# A nanobody against the UPF0234 protein GAU_1171

The starting design was a nanobody that lay across a loop and the neighboring strands of its target, the bacterial UPF0234 protein GAU_1171. All structures and binding outcomes here came from a model, not from measurement.

Target sequence: MASTYSFDVTTECDLQEVDNAVNQAQKEVAQRFDFKGSEVLIDFKRAENVIKLEAEGEMRAEALLDVLRGKLLKRGVPVKNLDITELKPGGGEIMRRDIKLKMALDSDTAKKVSAAVKDAKLKKVTASIQGEQVRVSSPDKDALQDAIALLRKGEYGVELQFGNFR

Starting nanobody: QVQLVESGGGLVQAGASLRLSCAASGSLSNIDIYYIGWYRQAPGKQRELVAAINSNIGRINYADSVKGRFTISRDRAKNMVYLQMNSLKPEDTAVYYCNFYFRYGDDTYRSWGQGTQVTVSS

Here is the predicted structure of the unmutated complex.
């Protein structure tokens, strides 16, 4: 039997770092002049992988997003994994917006990853979609390294993470 | 829903103190009250913020005109909010309203009290 090497392609956000970024954003907003005298909310629904944002008026709602996005970036949360919804009215002067965290490869993204590997025509490399991840296998270890390099250069709408090397 | 009733207003002389109270009642289970504010409206003027607590971001705000004289506080166990008003001035004369923002499920709601009159004579 020939040896077979493999790795898994996944994506996720570190929810502890998201929580840390939210706390930092809350502290900054609490002391900023442009939010003084206005209602504001940053609510991390950790079990639902969503951050809910509210502010009075569109200008403050955009500033709130900018503060939070900056803290998330500094904490190493991938910007590509942030699904930011359109502003919606929330009654009175309140504007609402969600940041949805992409915590897994969706079906379309998994297919795109699998197709990119298959189209590269690498020596005996196979890609298998396994739920929320893609497993890449080959008896040729150098071909697997080439697959990783290929995937790092591609654009998939999330930050790809490579692990479970065998 | 949440109902708010203010009390503690009255007629006082300049320099006096008053303590306003705001009682919350109604269906308080499964709601998250994260914002509590006192507003005031003088005749012919727009309603203005006096003091607020935002527990979500950890902020207590006061209008510049009342800093050092007024103190907002909350008793979570009694569902009460207070505004301690010291060194009252004639320009503090207004109807004072309390206001809550609260979350129920995914939605944010706002509730206002009916108001209590504060009149400060010189």
């Amino acid at each position: 039997m020939a040896s077979t090497y493999s790795f898994d392609v996944t994506t996720e956000c570190d929810l502890q770092e998201v929580d840390n970024a939210v706390n930092q954003a809350q502290k900054e907003v609490a002391q900023r002049f442009d939010f003084k005298g206005s209602e504001v909310l940053i609510d991390f629904k950790r079990a639902e992988n969503v951050i809910k944002l509210e502010a009075e008026g569109e200008m403050r709602a955009e500033a709130l997003l900018d503060v939070l996005r900056g803290k998330l970036l500094k904490r190493g949360v991938p910007v590509k994994n942030l699904d930011i919804t359109e502003l919606k009215p929330g009654g009175g002067e309140i504007m609402r917006r969600d940041i949805k965290l992409k915590m897994a490869l969706d079906s379309d993204t998994a297919k795109k990853v699998s197709a990119a590997v298959k189209d590269a025509k690498l020596k005996k490399v196979t890609a298998s979609i396994q739920g929320e991840q893609v497993r890449v296998s080959s008896p040729d270890k150098d071909a697997l390294q080439d697959a990783i390099a290929l995937l790092r250069k591609g654009e998939y709408g999330v930050e790809l993470q490579f692990g479970n090397f065998r | 829903q949440v109902q708010l009733v203010e009390s503690g207003g009255g007629l006082v002389q300049a320099g006096a103190s008053l303590r306003l109270s705001c009682a919350a009642s109604g269906s308080l289970s499964n709601i998250d009250i994260y914002y509590i504010g006192w507003y005031r409206q003088a005749p012919g003027k727009q309603r203005e913020l006096v003091a607020a607590i935002n527990s979500n971001i950890g902020r207590i705000n006061y209008a510049d005109s009342v800093k050092g004289r007024f103190t907002i506080s909350r008793d979570r166990a009694k569902n009460m909010v207070y505004l301690q008003m010291n060194s009252l001035k004639p320009e503090d004369t207004a109807v004072y309203y309390c206001n809550f923002y609260f979350r129920y499920g995914d939605d944010t709601y706002r509730s206002w009290g009916q108001g209590t009159q504060v009149t400060v004579s010189s």

Numbering runs sequentially along each chain, without an antibody scheme. The binder's CDR2 reached from target helix residues Q26 and A30 to the backbone around V40, while framework D64 paired with the target's K36. CDR1 met the target's E39 and L41, and CDR3 lay over strands bearing its D43, E54 and R96. Every substitution below was in the binder, and each mutant was compared with the baseline, the best design up to that point.

## Around the target's E39

We began with Y34I in CDR1 and Y101R in CDR3. Y34 had hydrogen-bonded to the target's E39 and rested on L41, while Y101 lay against its E39 and I94. Introducing the pair increased predicted affinity, and this mutant became the baseline. I34 kept the L41 contact, and R101 formed salt bridges with the target's E39 and E54, despite the positive R96 nearby. Binder R110 also paired with E39. Positive charge probably suited this acidic patch, though neither substitution was tested alone.

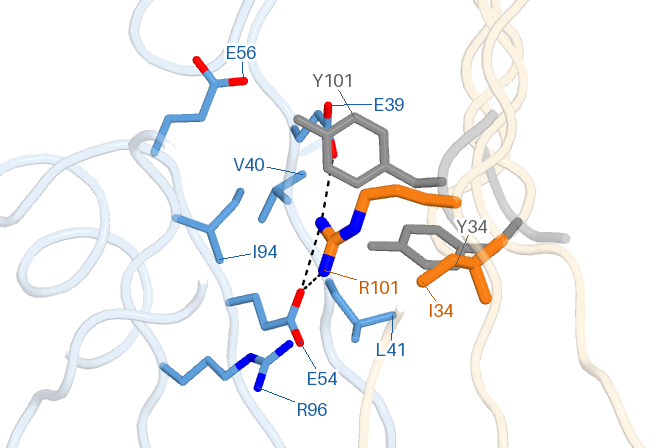
Y101R and Y34I near the target's E39, L41, E54 and R96, with old side chains gray, new ones orange and target residues blue. Dashes in these pictures mark polar contacts in a single prediction; the text counts only contacts that most of the models share.

## CDR2 and its flanking loops

Next came N54R, I57V and R59I, all in CDR2. N54 had hydrogen-bonded to the backbone of the target's V40, I57 had nestled against its Q26, A30 and V40, and R59 had bonded to its backbone at F35 and S38. Predicted affinity went down sharply. The model could not place this mutant reliably, so there were no new contacts to read. A bulky arginine may have fitted poorly where a short asparagine reached the backbone.

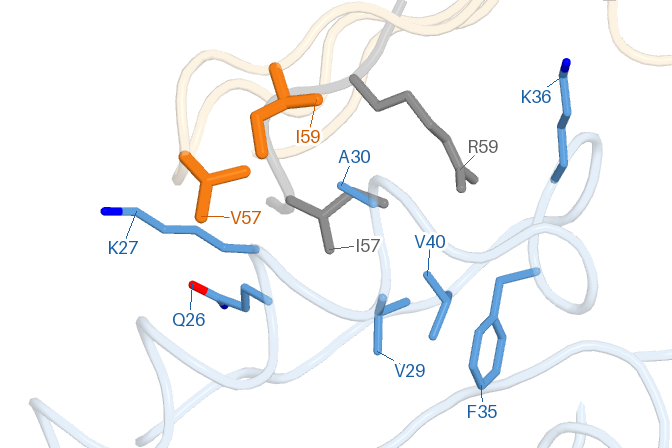
R59I and I57V beside the target's Q26, A30, F35 and V40.

Another mutant combined N56S in CDR2 with R101G and D106Q in CDR3. N56 had touched the target's L41 and the backbone of I42, R101 had bridged its E39 and E54, and D106 had sat near its negative E48. For this mutant, computed affinity declined steeply, and no dependable pose emerged. Glycine could not supply the arginine's salt bridges, one plausible cause.

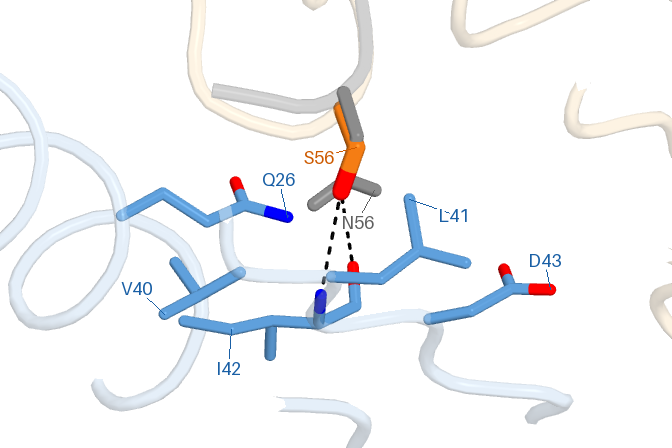
N56S near the target's Q26, L41 and I42.

Y35K, R59Q and R103H touched all three loops. Y35 had leaned on the target's E39, R59 on its A30 and loop backbone, and R103 had paired with its D43. Binding-wise, the mutant was predicted to be badly impaired. Its placement was uncertain, but lysine might have been a poor replacement for the flat ring at 35, even beside an acid.

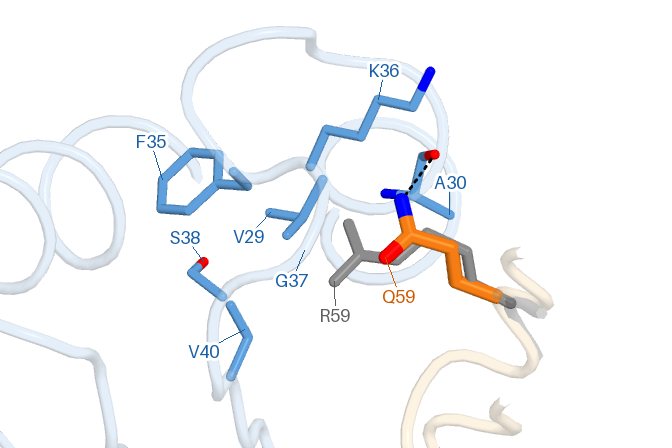
R59Q beside the target's A30, F35 and S38.

We then saw N54S, I57V and G105S. N54 had bonded to the target's V40 backbone, I57 had fitted between that valine and the helix, and CDR3's G105 had only grazed the target's K45. With these present, the modelled hold loosened greatly, leaving no trustworthy pose. Both CDR2 side chains had become shorter and perhaps no longer reached their partners.

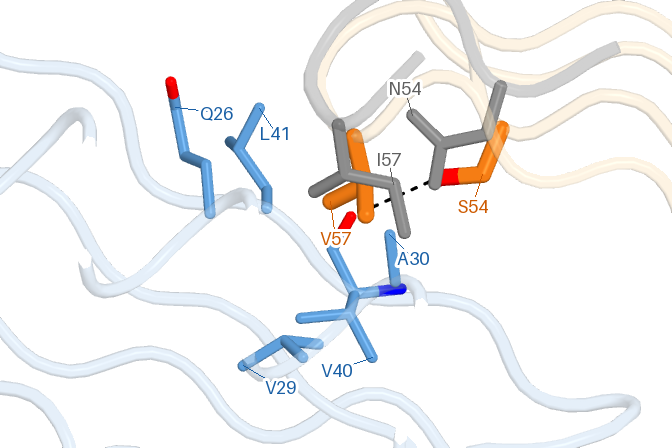
I57V and N54S near the target's Q26, A30 and V40.

I57Y came with T108Q and R110Y in CDR3. I57 had occupied the nook by the target's A30, T108 had hydrogen-bonded to its E54 and R96, and R110 had paired with its E39. The predicted verdict was a large loss, with no settled binding position. Tyrosine may have crowded the nook, and the mutant also gave up the charge at 110.

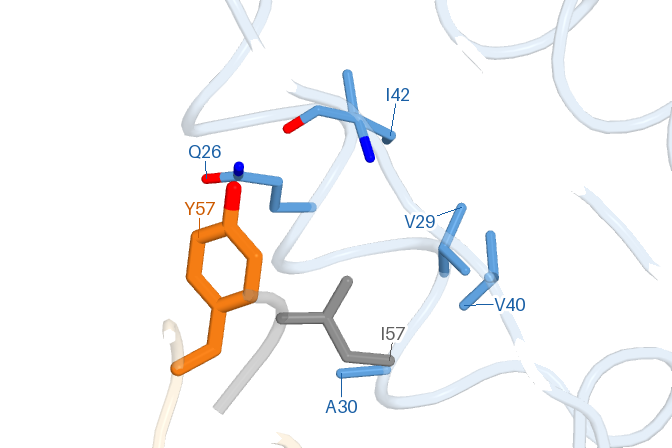
I57Y by the target's Q26, A30 and V40, with the mutant laid onto the earlier design's pose.

R59I returned, now with T108A. R59 had bonded to the target's loop backbone, and T108 to its E54 and R96. Introducing these decreased predicted affinity, though less drastically. The pose was again unreliable. Neither new side chain could make hydrogen bonds, which might have mattered at either site.

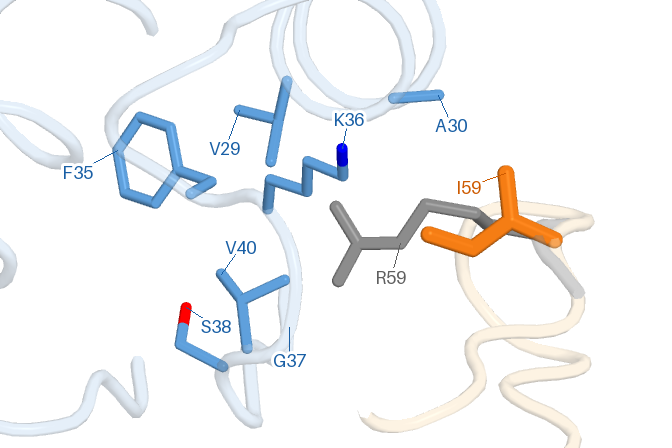
R59I near the target's A30, F35 and S38.

N54L, I57Q and R103V followed. N54 had bonded to the target's V40 backbone, I57 had packed beside it, and R103 had formed a salt bridge with the target's D43. Predicted affinity fell a long way, and the model found no convincing arrangement. CDR2's chemistry had been reversed, with a greasy residue facing backbone and a polar one in a largely nonpolar nook, a possible mismatch at both.

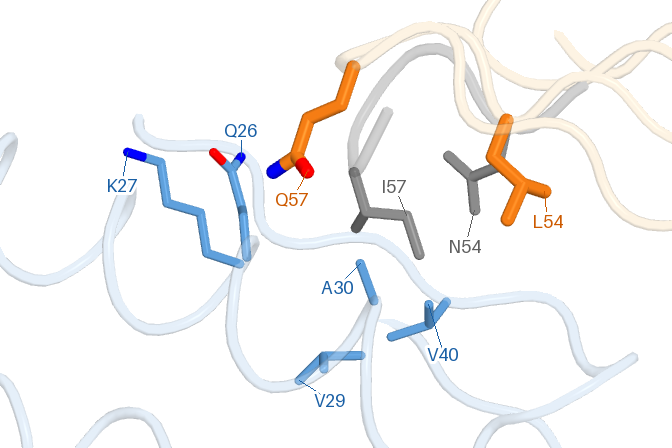
I57Q and N54L by the target's Q26, A30 and V40, overlaid on the earlier design's pose.

## CDR3 over the strands

D106G and T108N both lay in CDR3. D106 had faced the target's like-charged E48, and T108 had bonded to its E54 and R96. For this mutant, modelled affinity declined. G106 made a backbone hydrogen bond to the target's K45, but N108 merely brushed its L41, D43 and K45. The loop appeared to have shifted, and losing the threonine's bonds probably outweighed any relief from charge repulsion.

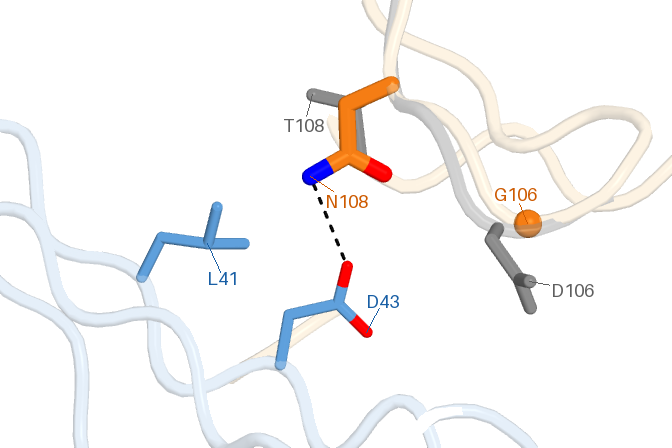
T108N and D106G near the target's L41 and D43, with the old binder laid onto the new pose.

Next were Y35F, R103L and T108I. Y35 had rested on the target's E39, R103 had paired with its D43, and T108 had bonded to its E54 and R96. Binding-wise, the prediction was severely impaired, with no credible pose. Isoleucine branches like threonine but lacks the hydroxyl, so it may have left those charged target residues without a partner.

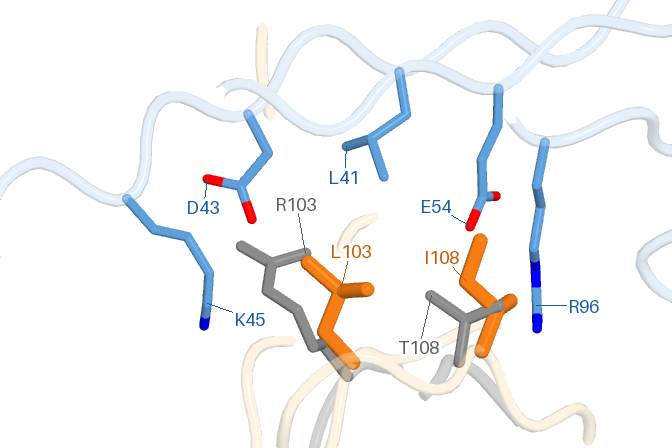
T108I and R103L by the target's L41, D43, E54 and R96, superimposed on the earlier design's pose.

N56P in CDR2 accompanied R103Q and D106N. N56 had bonded to the target's I42 backbone, R103 had paired with its D43, and D106 had sat near its E48. With all three in place, the predicted hold loosened dramatically. No firm pose was available to explain it, although proline could have removed the hydrogen bond and distorted CDR2.

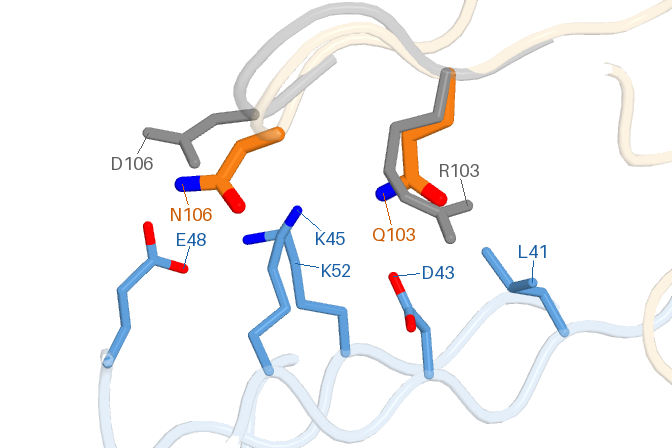
R103Q and D106N near the target's D43, K45 and E48, set onto the earlier design's pose.

Then came I34F, R103L and D106S. I34 had touched the target's L41, R103 had paired with its D43 close to the positive K45, and D106 had faced its E48. The computed verdict was a large gain, and all three substitutions entered the baseline. F34 and L103 both packed against the target's L41, with L103 also on D43, while S106 made only glancing contacts. Binder Y35, L49 and N54 picked up contacts at the target's G37 and S38.

Covering a hydrophobic side chain while removing two like-charge encounters plausibly repaid the lost salt bridge. R103L had also been in the mutant carrying T108I, so the leucine seemed an unlikely sole cause of that loss.

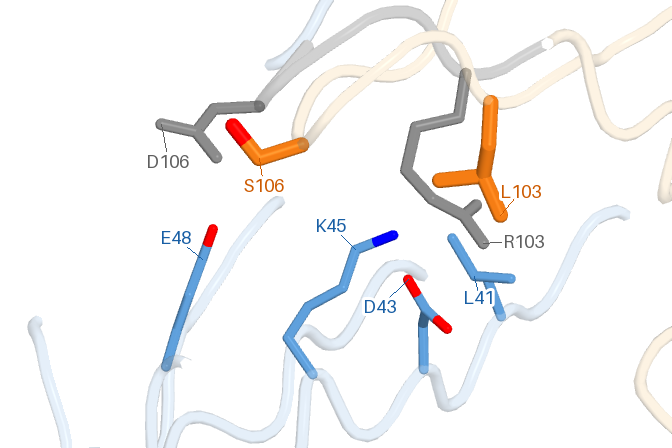
R103L and D106S beside the target's L41, D43, K45 and E48.

## The target's loop and the L41 strand

F34G and N54P came next. F34 had covered the target's L41, and N54 now bonded to its backbone at S38 and V40. Introducing them greatly decreased predicted affinity, and the binder had no well-defined position. Glycine offered no side chain for packing and proline no hydrogen-bond donor, so either could have been responsible.

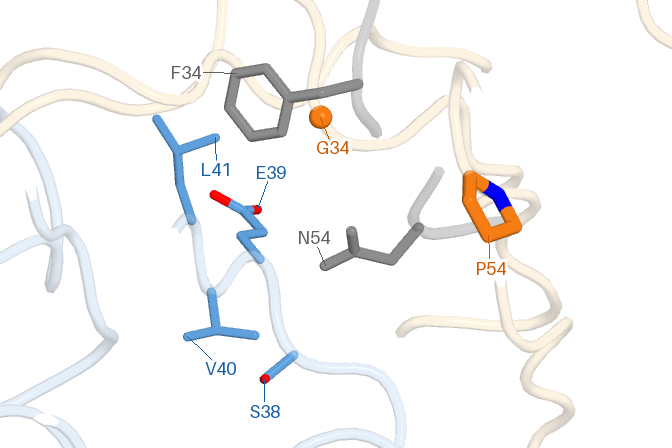
F34G and N54P by the target's S38, V40 and L41, placed on the earlier design's pose.

Another mutant carried I57P, N61I and G105A. I57 had packed against the target's helix and V40, N61 in CDR2 against its K36 and G37, and G105 had made a backbone bond to its K45. Predicted affinity dropped steeply, without a usable pose. Proline and alanine both restrict the backbone more than the residues they replaced, and may have bent the loops away from their partners.

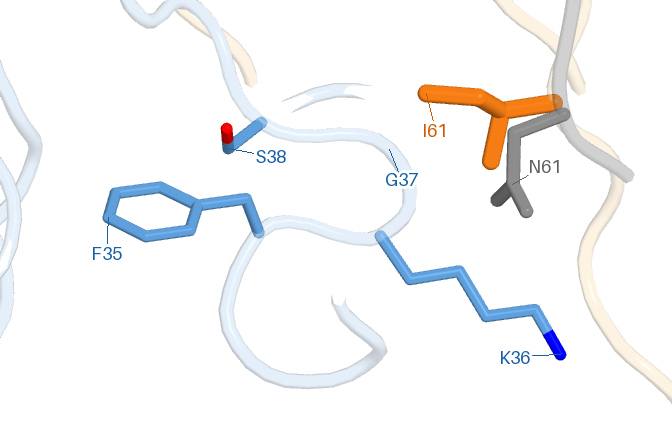
N61I near the target's K36 and G37, with the mutant overlaid on the earlier design's pose.

D32R and Y35F in CDR1 were joined by D107E in CDR3. Neither aspartate had a steady partner, while Y35 lay on the target's S38 and E39 and bonded to its G37 backbone. For this mutant, computed affinity improved, making it the baseline. Binder R32 formed a salt bridge with the target's D43, although near K45. F35 kept the ring's packing, E107 skimmed the target's R96, and S106 settled against its K52. Giving D43 a positive partner again was a plausible source of the gain, and the tyrosine hydroxyl seemed dispensable.

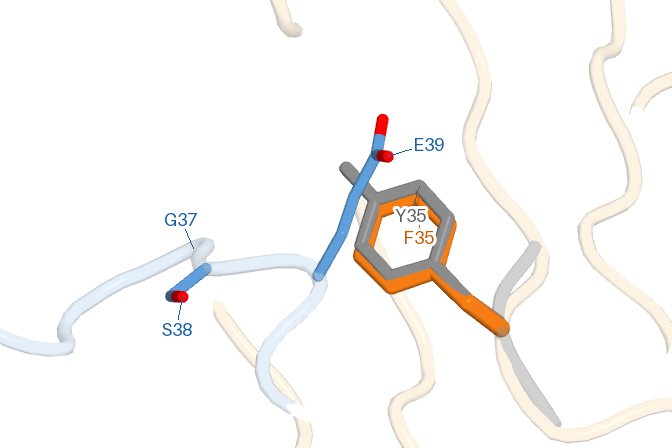
Y35F beside the target's G37, S38 and E39.

We moved to R59V, N61D and L103K. R59 had by now bonded to the target's backbone at A30 and R32, N61 had bonded to its G37, and L103 had packed on its L41 and D43. Binding-wise, the mutant was predicted to be about unchanged, and the baseline stayed. V59 still touched A30, D61 preserved the asparagine's contacts, and K103 traded L41 packing for a salt bridge with D43. Effects may have cancelled, but R59's hydrogen bonds looked nonessential here, which cautioned against blaming earlier losses on that position.

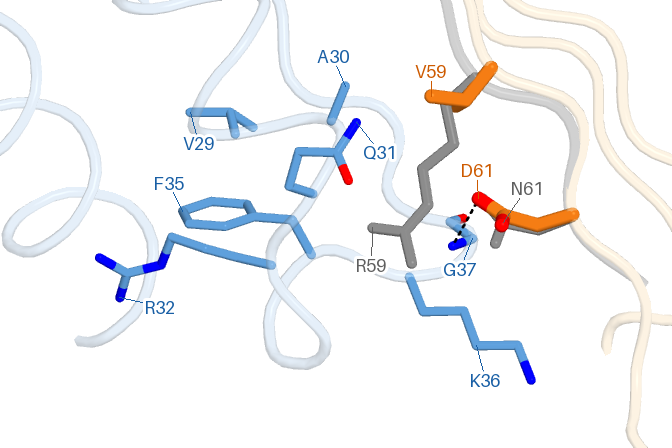
R59V and N61D near the target's A30, R32, K36 and G37.

R32D, F34Y and S106D each restored a starting residue. Binder R32 had paired with the target's D43, F34 had covered its L41, and S106 had rested on its K52. With these reversions, the modelled hold loosened greatly. Neither aspartate found a lasting contact, while Y34 kept L41 and added a hydrogen bond to the target's E54. That bond evidently did not compensate, and placing acids near the target's D43 and E48 was the likelier problem.

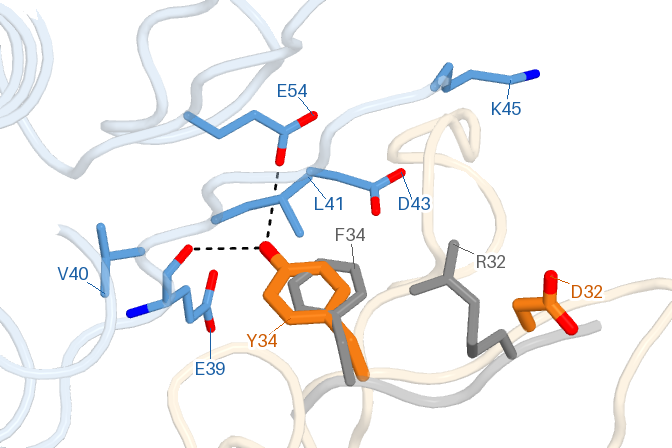
F34Y and R32D near the target's L41, D43, K45 and E54.

F35K, N56W and S106W spanned the three loops. Binder F35 had lain on the target's S38 and E39, N56 had bonded to its Q26 and I42, and S106 had touched its K52. The predicted verdict was a heavy loss, and the pose was unresolved. Tryptophans may have been too large for these sites, and lysine again displaced the ring at 35.

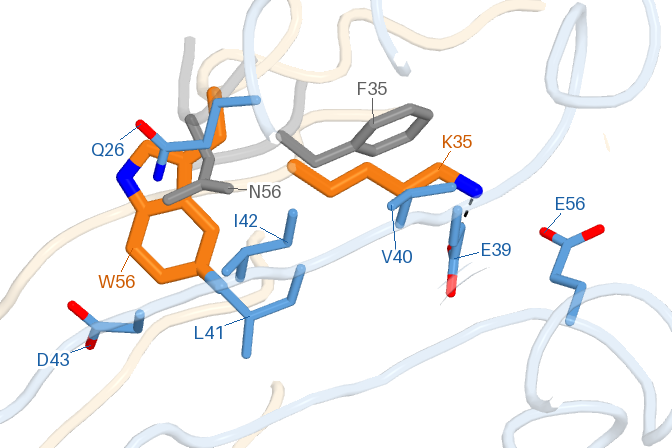
N56W and F35K by the target's Q26, E39, L41 and I42, laid onto the earlier design's pose.

## The whole interface

The best design carried D32R, Y34F, Y35F, Y101R, R103L, D106S and D107E. It was predicted to bind far better than the start, with a confidently modelled interface.

Final nanobody: QVQLVESGGGLVQAGASLRLSCAASGSLSNIRIFFIGWYRQAPGKQRELVAAINSNIGRINYADSVKGRFTISRDRAKNMVYLQMNSLKPEDTAVYYCNFRFLYGSETYRSWGQGTQVTVSS

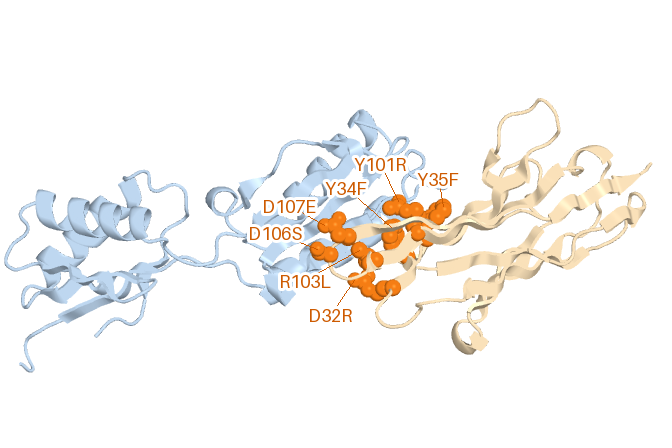
The final complex, with the target pale blue, the binder pale orange and side chains that differ from the start shown as orange spheres.

Because substitutions always came in groups, the preferences at single positions remained inferences. The predictions favored positive charge facing the target's acids, with binder R101 and R110 at E39, R101 also at E54, and R32 at D43. They favored hydrophobic cover for the target's L41 from F34 and L103, although lysine at 103 was tolerated, and an aromatic ring at binder position 35.

In CDR2, the model preferred N54 and N56 for bonding to the target's backbone, and I57 between its helix and V40, while positions 59 and 61 allowed some variation. In CDR3, it preferred glycine at 105, a small neutral serine at 106, and T108's hydroxyl beside the target's E54 and R96. The predictions argued against acids at binder positions 32 and 106, lysine at 35, loss of the threonine at 108, and prolines or bulky replacements at 54, 56 and 57.